Designing a minibinder against ATP synthase subunit delta

The target is the delta subunit of ATP synthase from an unclassified Candidatus Dependentiae bacterium, or possibly one domain of it. The site is a mostly helical surface where aromatic and aliphatic side chains lie beside a short loop and several basic residues.

Target sequence: MIESKNSVAKKYAVAFLDLYSDQLTLDDMQKISNFEFFLKDRGYFYVSLSIPGILFETKEFVVSKMIKFFGLKECLKNLIILLLKSGRIDILDLVLKNIWNQYKKIKNIESFKIMSSHSLSQAEKDIAEKTLNNFLHKKVLTQFLVDPSLIVGLRMESLTLLWERSIRKELIEAKKIISKKGLSCV

The starting binder, 64 residues long: SETTEEIKEEVYEKLDKLIEEQKEIVEESGGGDEQAKLILKALEVWKKPFDEMFEIKEELEAQQ

Here is the predicted structure of the unmutated complex.
Amino acid sequence: MIESKNSVAKKYAVAFLDLYSDQLTLDDMQKISNFEFFLKDRGYFYVSLSIPGILFETKEFVVSKMIKFFGLKECLKNLIILLLKSGRIDILDLVLKNIWNQYKKIKNIESFKIMSSHSLSQAEKDIAEKTLNNFLHKKVLTQFLVDPSLIVGLRMESLTLLWERSIRKELIEAKKIISKKGLSCV
Amino acid sequence: SETTEEIKEEVYEKLDKLIEEQKEIVEESGGGDEQAKLILKALEVWKKPFDEMFEIKEELEAQQ
């Protein structure tokens, strides 16, 4: 296989952002993300746009109504039309996913999933965001989730970083130390 | 700016018209034109994602 679908999708995403990144905001990225999430399990729909016996005008009508419904900018319509004409509509969902990842890279944004053992107050969320922002010197986007298996504590994940301080982790580390000490007493 | 109801009406009016026209093409071939049948199936399937989009929006509005 000469080139993967994701590698091709990344090339389309990079080219798209080379043309349009200055016109696009985080709000636009949220709308693109909503559209990608809708499409990801609906390959039956967007792949069927490639059927050659259907008039291009009909395909464009359907695409235009999707664009309007999701509040997407005209540059996104142009991308979808390009994928149709290039015979690559099968990777549309991958292209949209790669647009978000490349946008974050261009704009120096880091996305974090922050898991806590208990629900955090808004003040605690604000402190966590400010601390990450100060540490990384980047704009930080956070998603807060509750994971009771931490027992007490916090876990922060991004594409490149993993940090955890929790009772769960301390118990796991203590179990390892006890096992090693048992062996060394010999 | 086009409302959700206006989008819905335009989509279904257009797709229903195209589906009826395509059904006539399939009937005129006696069911022997496989390409015509494929096109009809695609047009009918295209209503499904629009149905789902509008249902999701109604559910979100009902939660307000």

All structures and binding effects described here are inferred by computation, and none has been measured.

Binder helix 1 runs along target Thr58, Phe61, Lys65, Lys68 and Phe69. Helix 2 covers target Phe38, Tyr44, Phe45, Val62, Met66, Phe69 and Phe70, and reaches the loop from Ile51 to Ile54. Each variant makes one mutation in the incumbent, the best binder so far, and is compared with it.

1. M53I replaces a helix 2 methionine that lies among target Phe38, Met66, Phe69 and Phe70. Computed binding goes down sharply, and the starting design remains the incumbent. Isoleucine reaches only Phe69, and binder Pro49 loses contact with target Tyr44. Both side chains are hydrophobic, so the likely problem is shape: a shorter, beta-branched residue cannot follow the path of a flexible methionine.

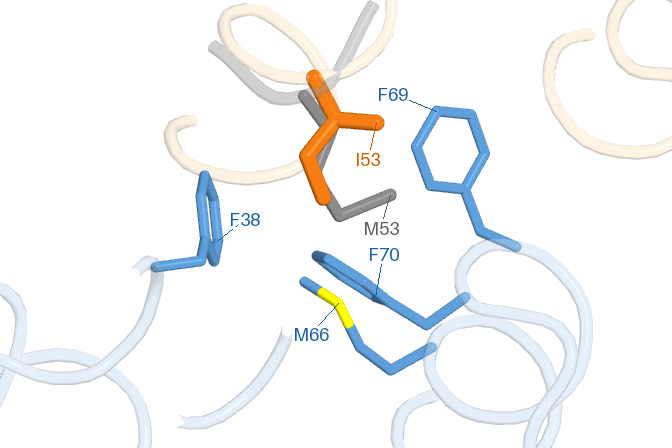
M53I beside target Phe38, Met66, Phe69 and Phe70, with the old side chain in gray, the new one in orange and target residues in blue. In every panel, a dashed line is a polar contact in that particular model; only those that persist from model to model count as bonds in the text.

2. K48M changes a helix 2 lysine that only grazes target Tyr44. The variant ranks about level with the incumbent and is set aside. Methionine rests against the tyrosine, but binder Pro49 no longer does, so the gain and the loss may cancel.

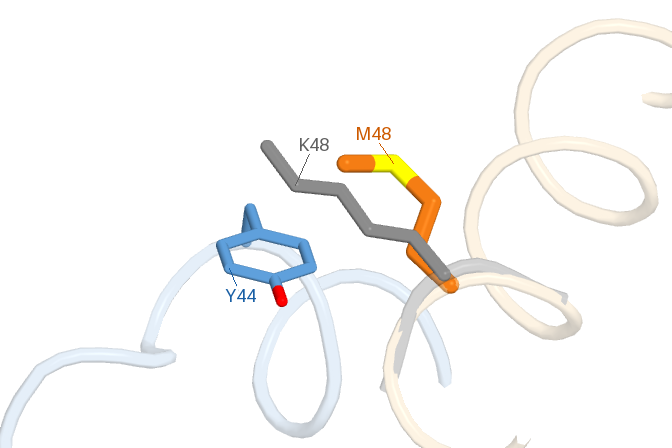
K48M next to target Tyr44.

3. I7Q puts a polar amide in helix 1, where isoleucine touches target Lys65, Lys68 and Phe69. The modelled interaction hardly changes, and Ile7 stays. Glutamine finds no lasting partner. Binder Glu2 also loses its salt bridge to target Lys65, and binder Met53 and Phe54 part from target Phe70 and Phe69, respectively, while binder Trp46 gains target Thr58. The lost contacts appear either to matter little or to be compensated.

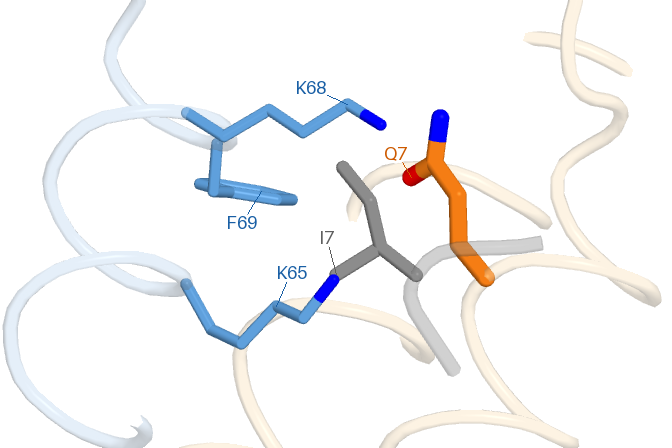
I7Q with target Lys65, Lys68 and Phe69.

4. L43F enlarges a helix 2 leucine that has no consistent contact with the target. The variant ranks higher and becomes the incumbent, so Phe43 is carried forward. The ring meets Ile54 in the target loop, and binder Trp46 now touches target Thr58. Phenylalanine probably spans a gap that leucine leaves open, burying more hydrophobic surface. The Trp46 contact also appears with I7Q, without a net gain, which makes Ile54 the more plausible explanation.

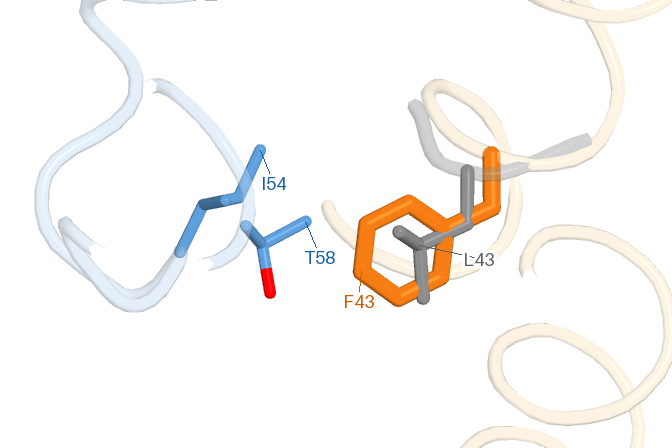
L43F with target Ile54 and Thr58.

5. L18S shrinks a helix 1 leucine that leans on target Thr58. Computed binding holds steady, and the incumbent keeps its leucine. Serine makes only glancing contact with the threonine, which suggests that the original packing contributes little.

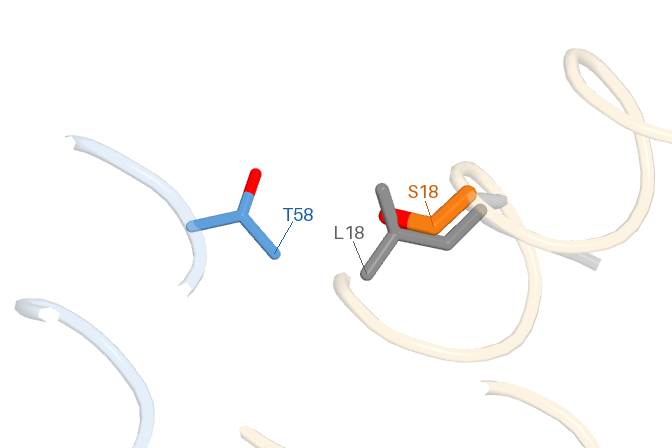
L18S beside target Thr58.

6. L38R introduces a charge in helix 2, where leucine lies against target Ile51. The ranking is essentially unchanged, so the mutation is not retained. Arginine still touches Ile51, probably because the hydrocarbon part of its side chain can stand in for leucine.

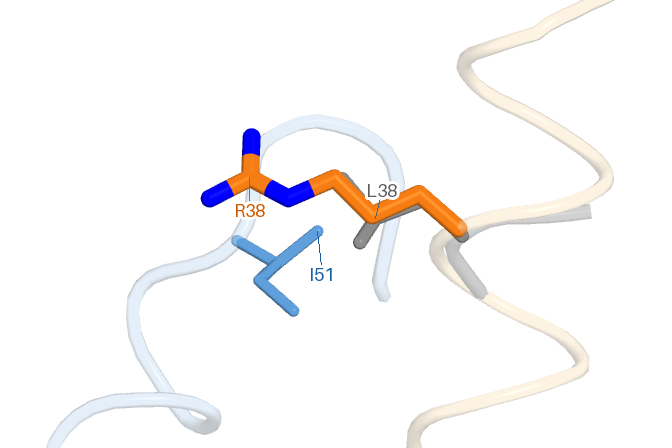
L38R beside target Ile51.

7. E10L removes a helix 1 glutamate that both lies along target Lys65 and forms a salt bridge with it. The modelled interaction is about as strong as before, and Glu10 stays. Leucine preserves the packing without the charge pair. Salt bridges near solvent often yield little net energy, because both partners give up some water to form them, and that may apply here.

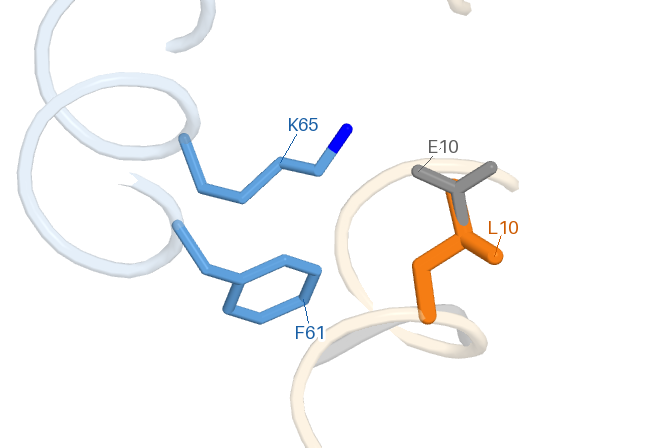
E10L with target Phe61 and Lys65.

8. E2S alters the beginning of helix 1, where glutamate pairs with the charges of target Lys65 and Lys68 and rests against the latter. This variant ranks alongside the incumbent without replacing it. Serine has no persistent contact with the target. Helix ends tend to fray, which could explain why these salt bridges are dispensable.

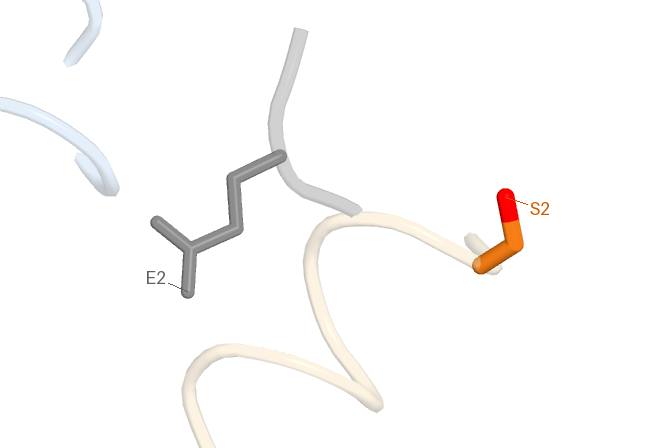
E2S, with the old binder laid onto the new pose and no target residue near enough to draw.

9. E52D shortens the helix 2 acid that forms a salt bridge with target Arg42. Computed binding stays about where it was, and Glu52 is kept. Aspartate maintains the bridge and also sits against the arginine, whose flexibility presumably accommodates either length. Since both residues are acidic, the variant does not test whether the charge is needed.

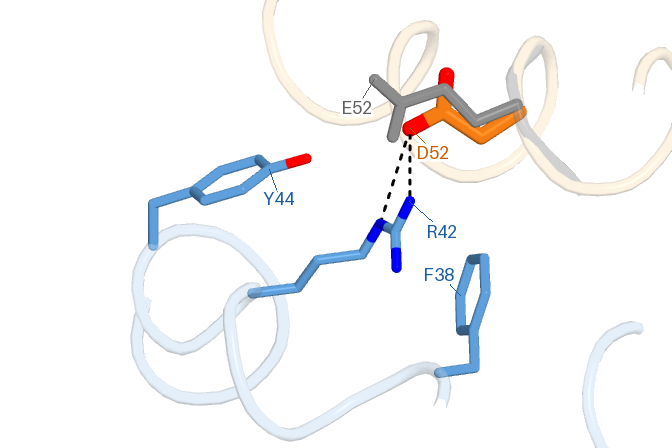
E52D with target Phe38, Arg42 and Tyr44.

10. Q35M replaces a helix 2 glutamine that skims the target loop at Ile51, Pro52 and Gly53. There is no appreciable change in rank, and the incumbent stands. Methionine settles against Pro52, but perhaps buries too little surface there to make a difference.

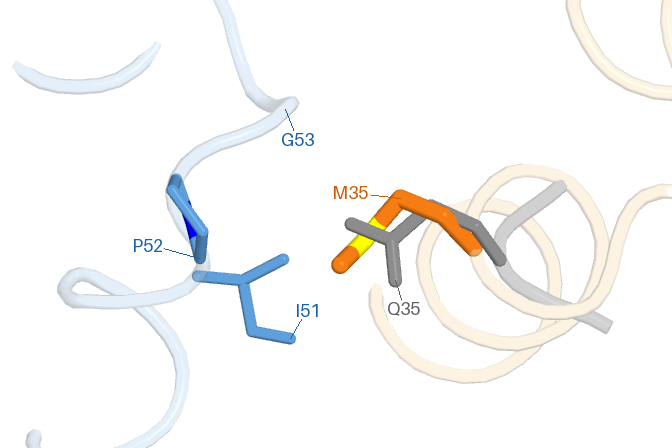
Q35M beside target Ile51, Pro52 and Gly53.

11. K14Y places an aromatic ring in helix 1, where lysine lies against target Phe61. The modelled interaction gets neither clearly stronger nor weaker, so Lys14 remains. Tyrosine touches target Phe61 and Thr58 and forms a hydrogen bond with the threonine, while binder Met53 loses target Met66. The new bond may merely replace one with water, or the loss elsewhere may offset it.

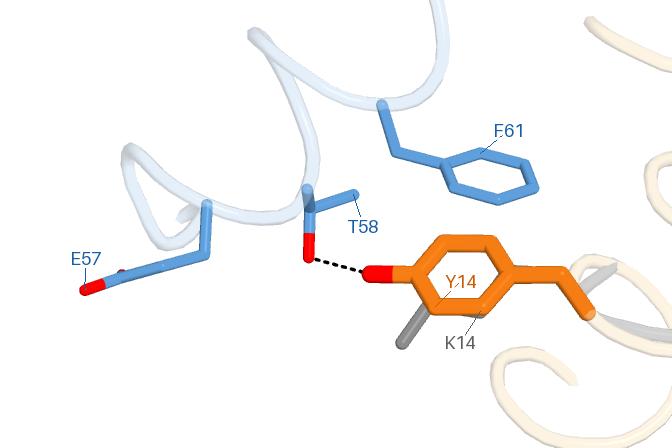
K14Y with target Glu57, Thr58 and Phe61.

12. E10V returns to the helix 1 glutamate that packs and pairs with target Lys65. Computed binding is little affected, and the mutation is dropped. Valine contacts target Phe61 and leaves the lysine altogether. Taken with E10L, this suggests that position 10 needs neither a negative charge nor a particular partner.

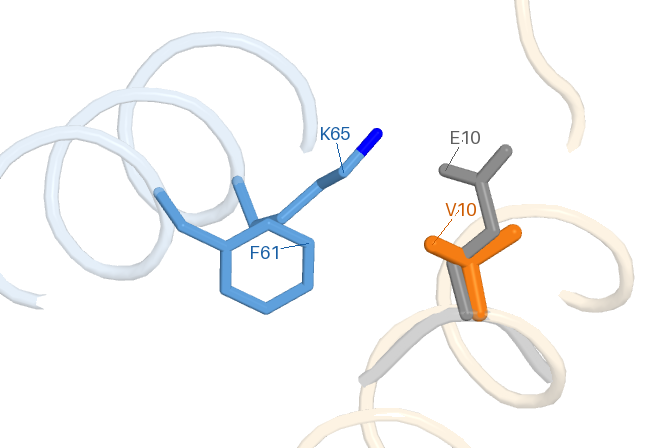
E10V with target Phe61 and Lys65.

13. K48R keeps the positive charge of the helix 2 lysine that brushes target Tyr44. The variant ranks about the same, leaving Lys48 in place. Arginine makes fuller contact with the tyrosine, as methionine does, but here no other contact is lost. The simpler reading of both variants is therefore that reaching Tyr44 from this position is worth little.

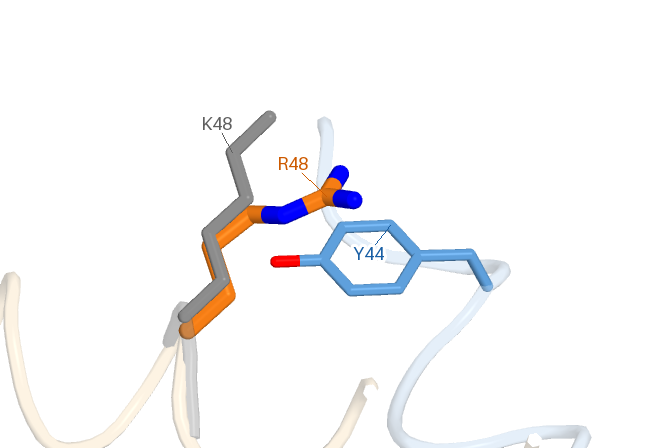
K48R next to target Tyr44.

14. K57R exchanges one basic residue for another late in helix 2, where lysine rests on target Phe69. The modelled interaction is much the same, and Lys57 is retained. Arginine keeps that contact and adds a hydrogen bond to the Phe69 backbone. Competition from water may leave this bond with little net value.

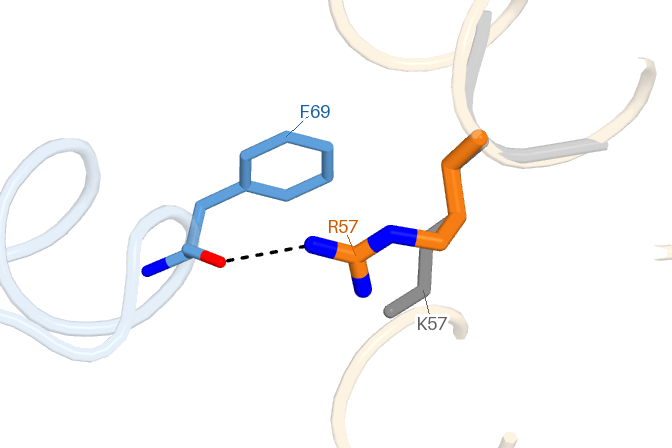
K57R next to target Phe69.

15. M53F substitutes an aromatic ring for the helix 2 methionine that contacts target Phe38, Met66, Phe69 and Phe70. The variant ranks far lower, and Met53 stays. Of those partners, phenylalanine keeps only Phe69, and the wider interface shifts. Binder Leu18 and Trp46 lose target Thr58, and binder Phe50 trades target Val62 for Phe69. New contacts from binder Leu60 to target Phe37 and from binder Gln64 to target Gln30 do not compensate. With isoleucine also faring poorly, the likely lesson is that this cluster suits a long, flexible, unbranched side chain.

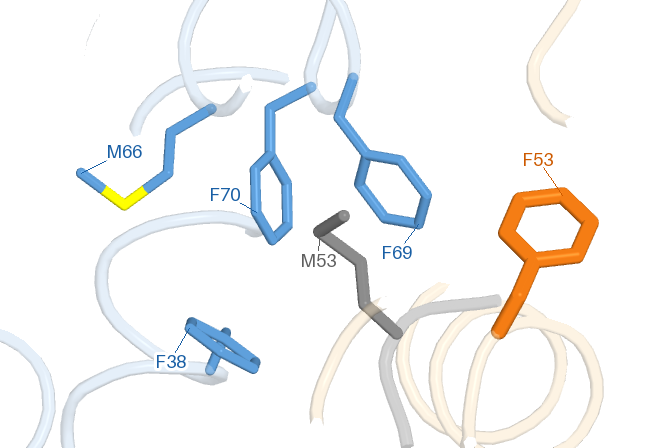
M53F with target Phe38, Met66, Phe69 and Phe70.

16. P49G removes a proline within helix 2 that sits against target Phe38, Tyr44 and Phe45. Computed binding goes up, and this variant becomes the incumbent. Glycine only just reaches Phe38 and Phe45, but binder Trp46 now packs against target Ser48, and binder Glu52 forms a hydrogen bond with target Tyr44. Binder Met53 loses target Met66. Proline lacks a backbone amide hydrogen and distorts helices, so removing it may let the neighbors settle more favorably. The room freed by glycine could also be responsible, and this variant cannot separate the two effects.

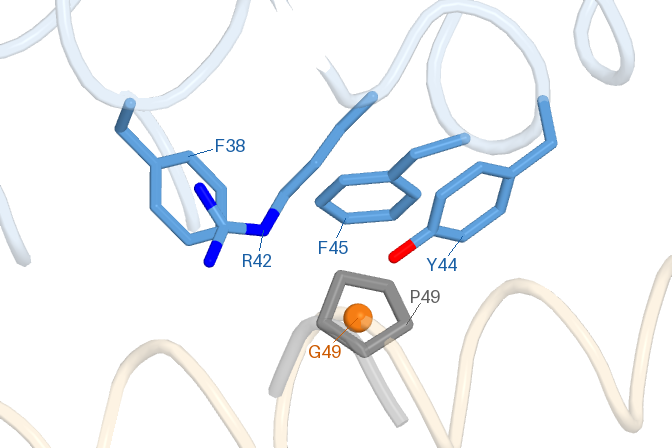
P49G with target Phe38, Arg42, Tyr44 and Phe45.

The best design overall is L43F+P49G. It ranks far higher than the start, and its interface is predicted with confidence.

Final sequence: SETTEEIKEEVYEKLDKLIEEQKEIVEESGGGDEQAKLILKAFEVWKKGFDEMFEIKEELEAQQ

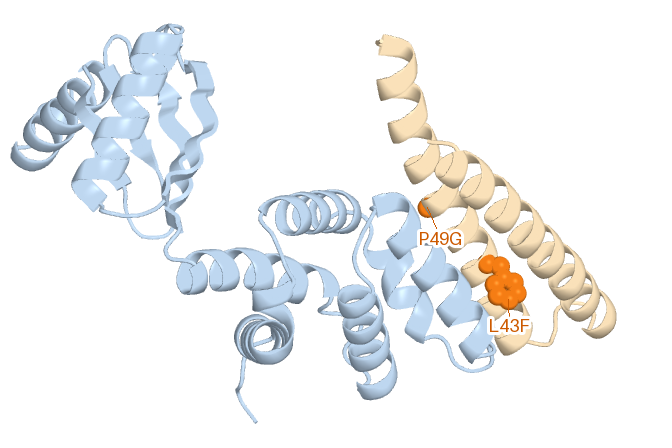
The whole final complex, with the target in pale blue, the binder in pale orange and the L43F+P49G positions as orange spheres.

The predictions favor a binder whose helix 2 fits closely against the target's hydrophobic surface. Binder Trp46 spans target Phe45, Ser48, Leu49, Ile54, Thr58 and Val62, with a hydrogen bond to Ser48, while binder Phe50 meets target Phe45, Val62, Lys65 and Met66. These aromatic residues look central, although no variant tests them. Position 53 favors methionine, lying against target Phe38, Phe69 and Phe70. Its reach to Phe38 may matter most, since both replacements lose it, whereas its contacts with Met66 and Phe70 can each lapse without a net penalty. Position 43 favors phenylalanine, which reaches target Ile54, and position 49 favors glycine over proline.

Binder positions 2, 7, 10, 14 and 18 in helix 1, and 35, 38, 48, 52 and 57 in helix 2, tolerate the single mutations tried, and extra packing or hydrogen bonds there bring no clear predicted gain. What the predictions advise against is a beta-branched or aromatic residue at position 53, where hydrophobicity alone appears to be no substitute for fit.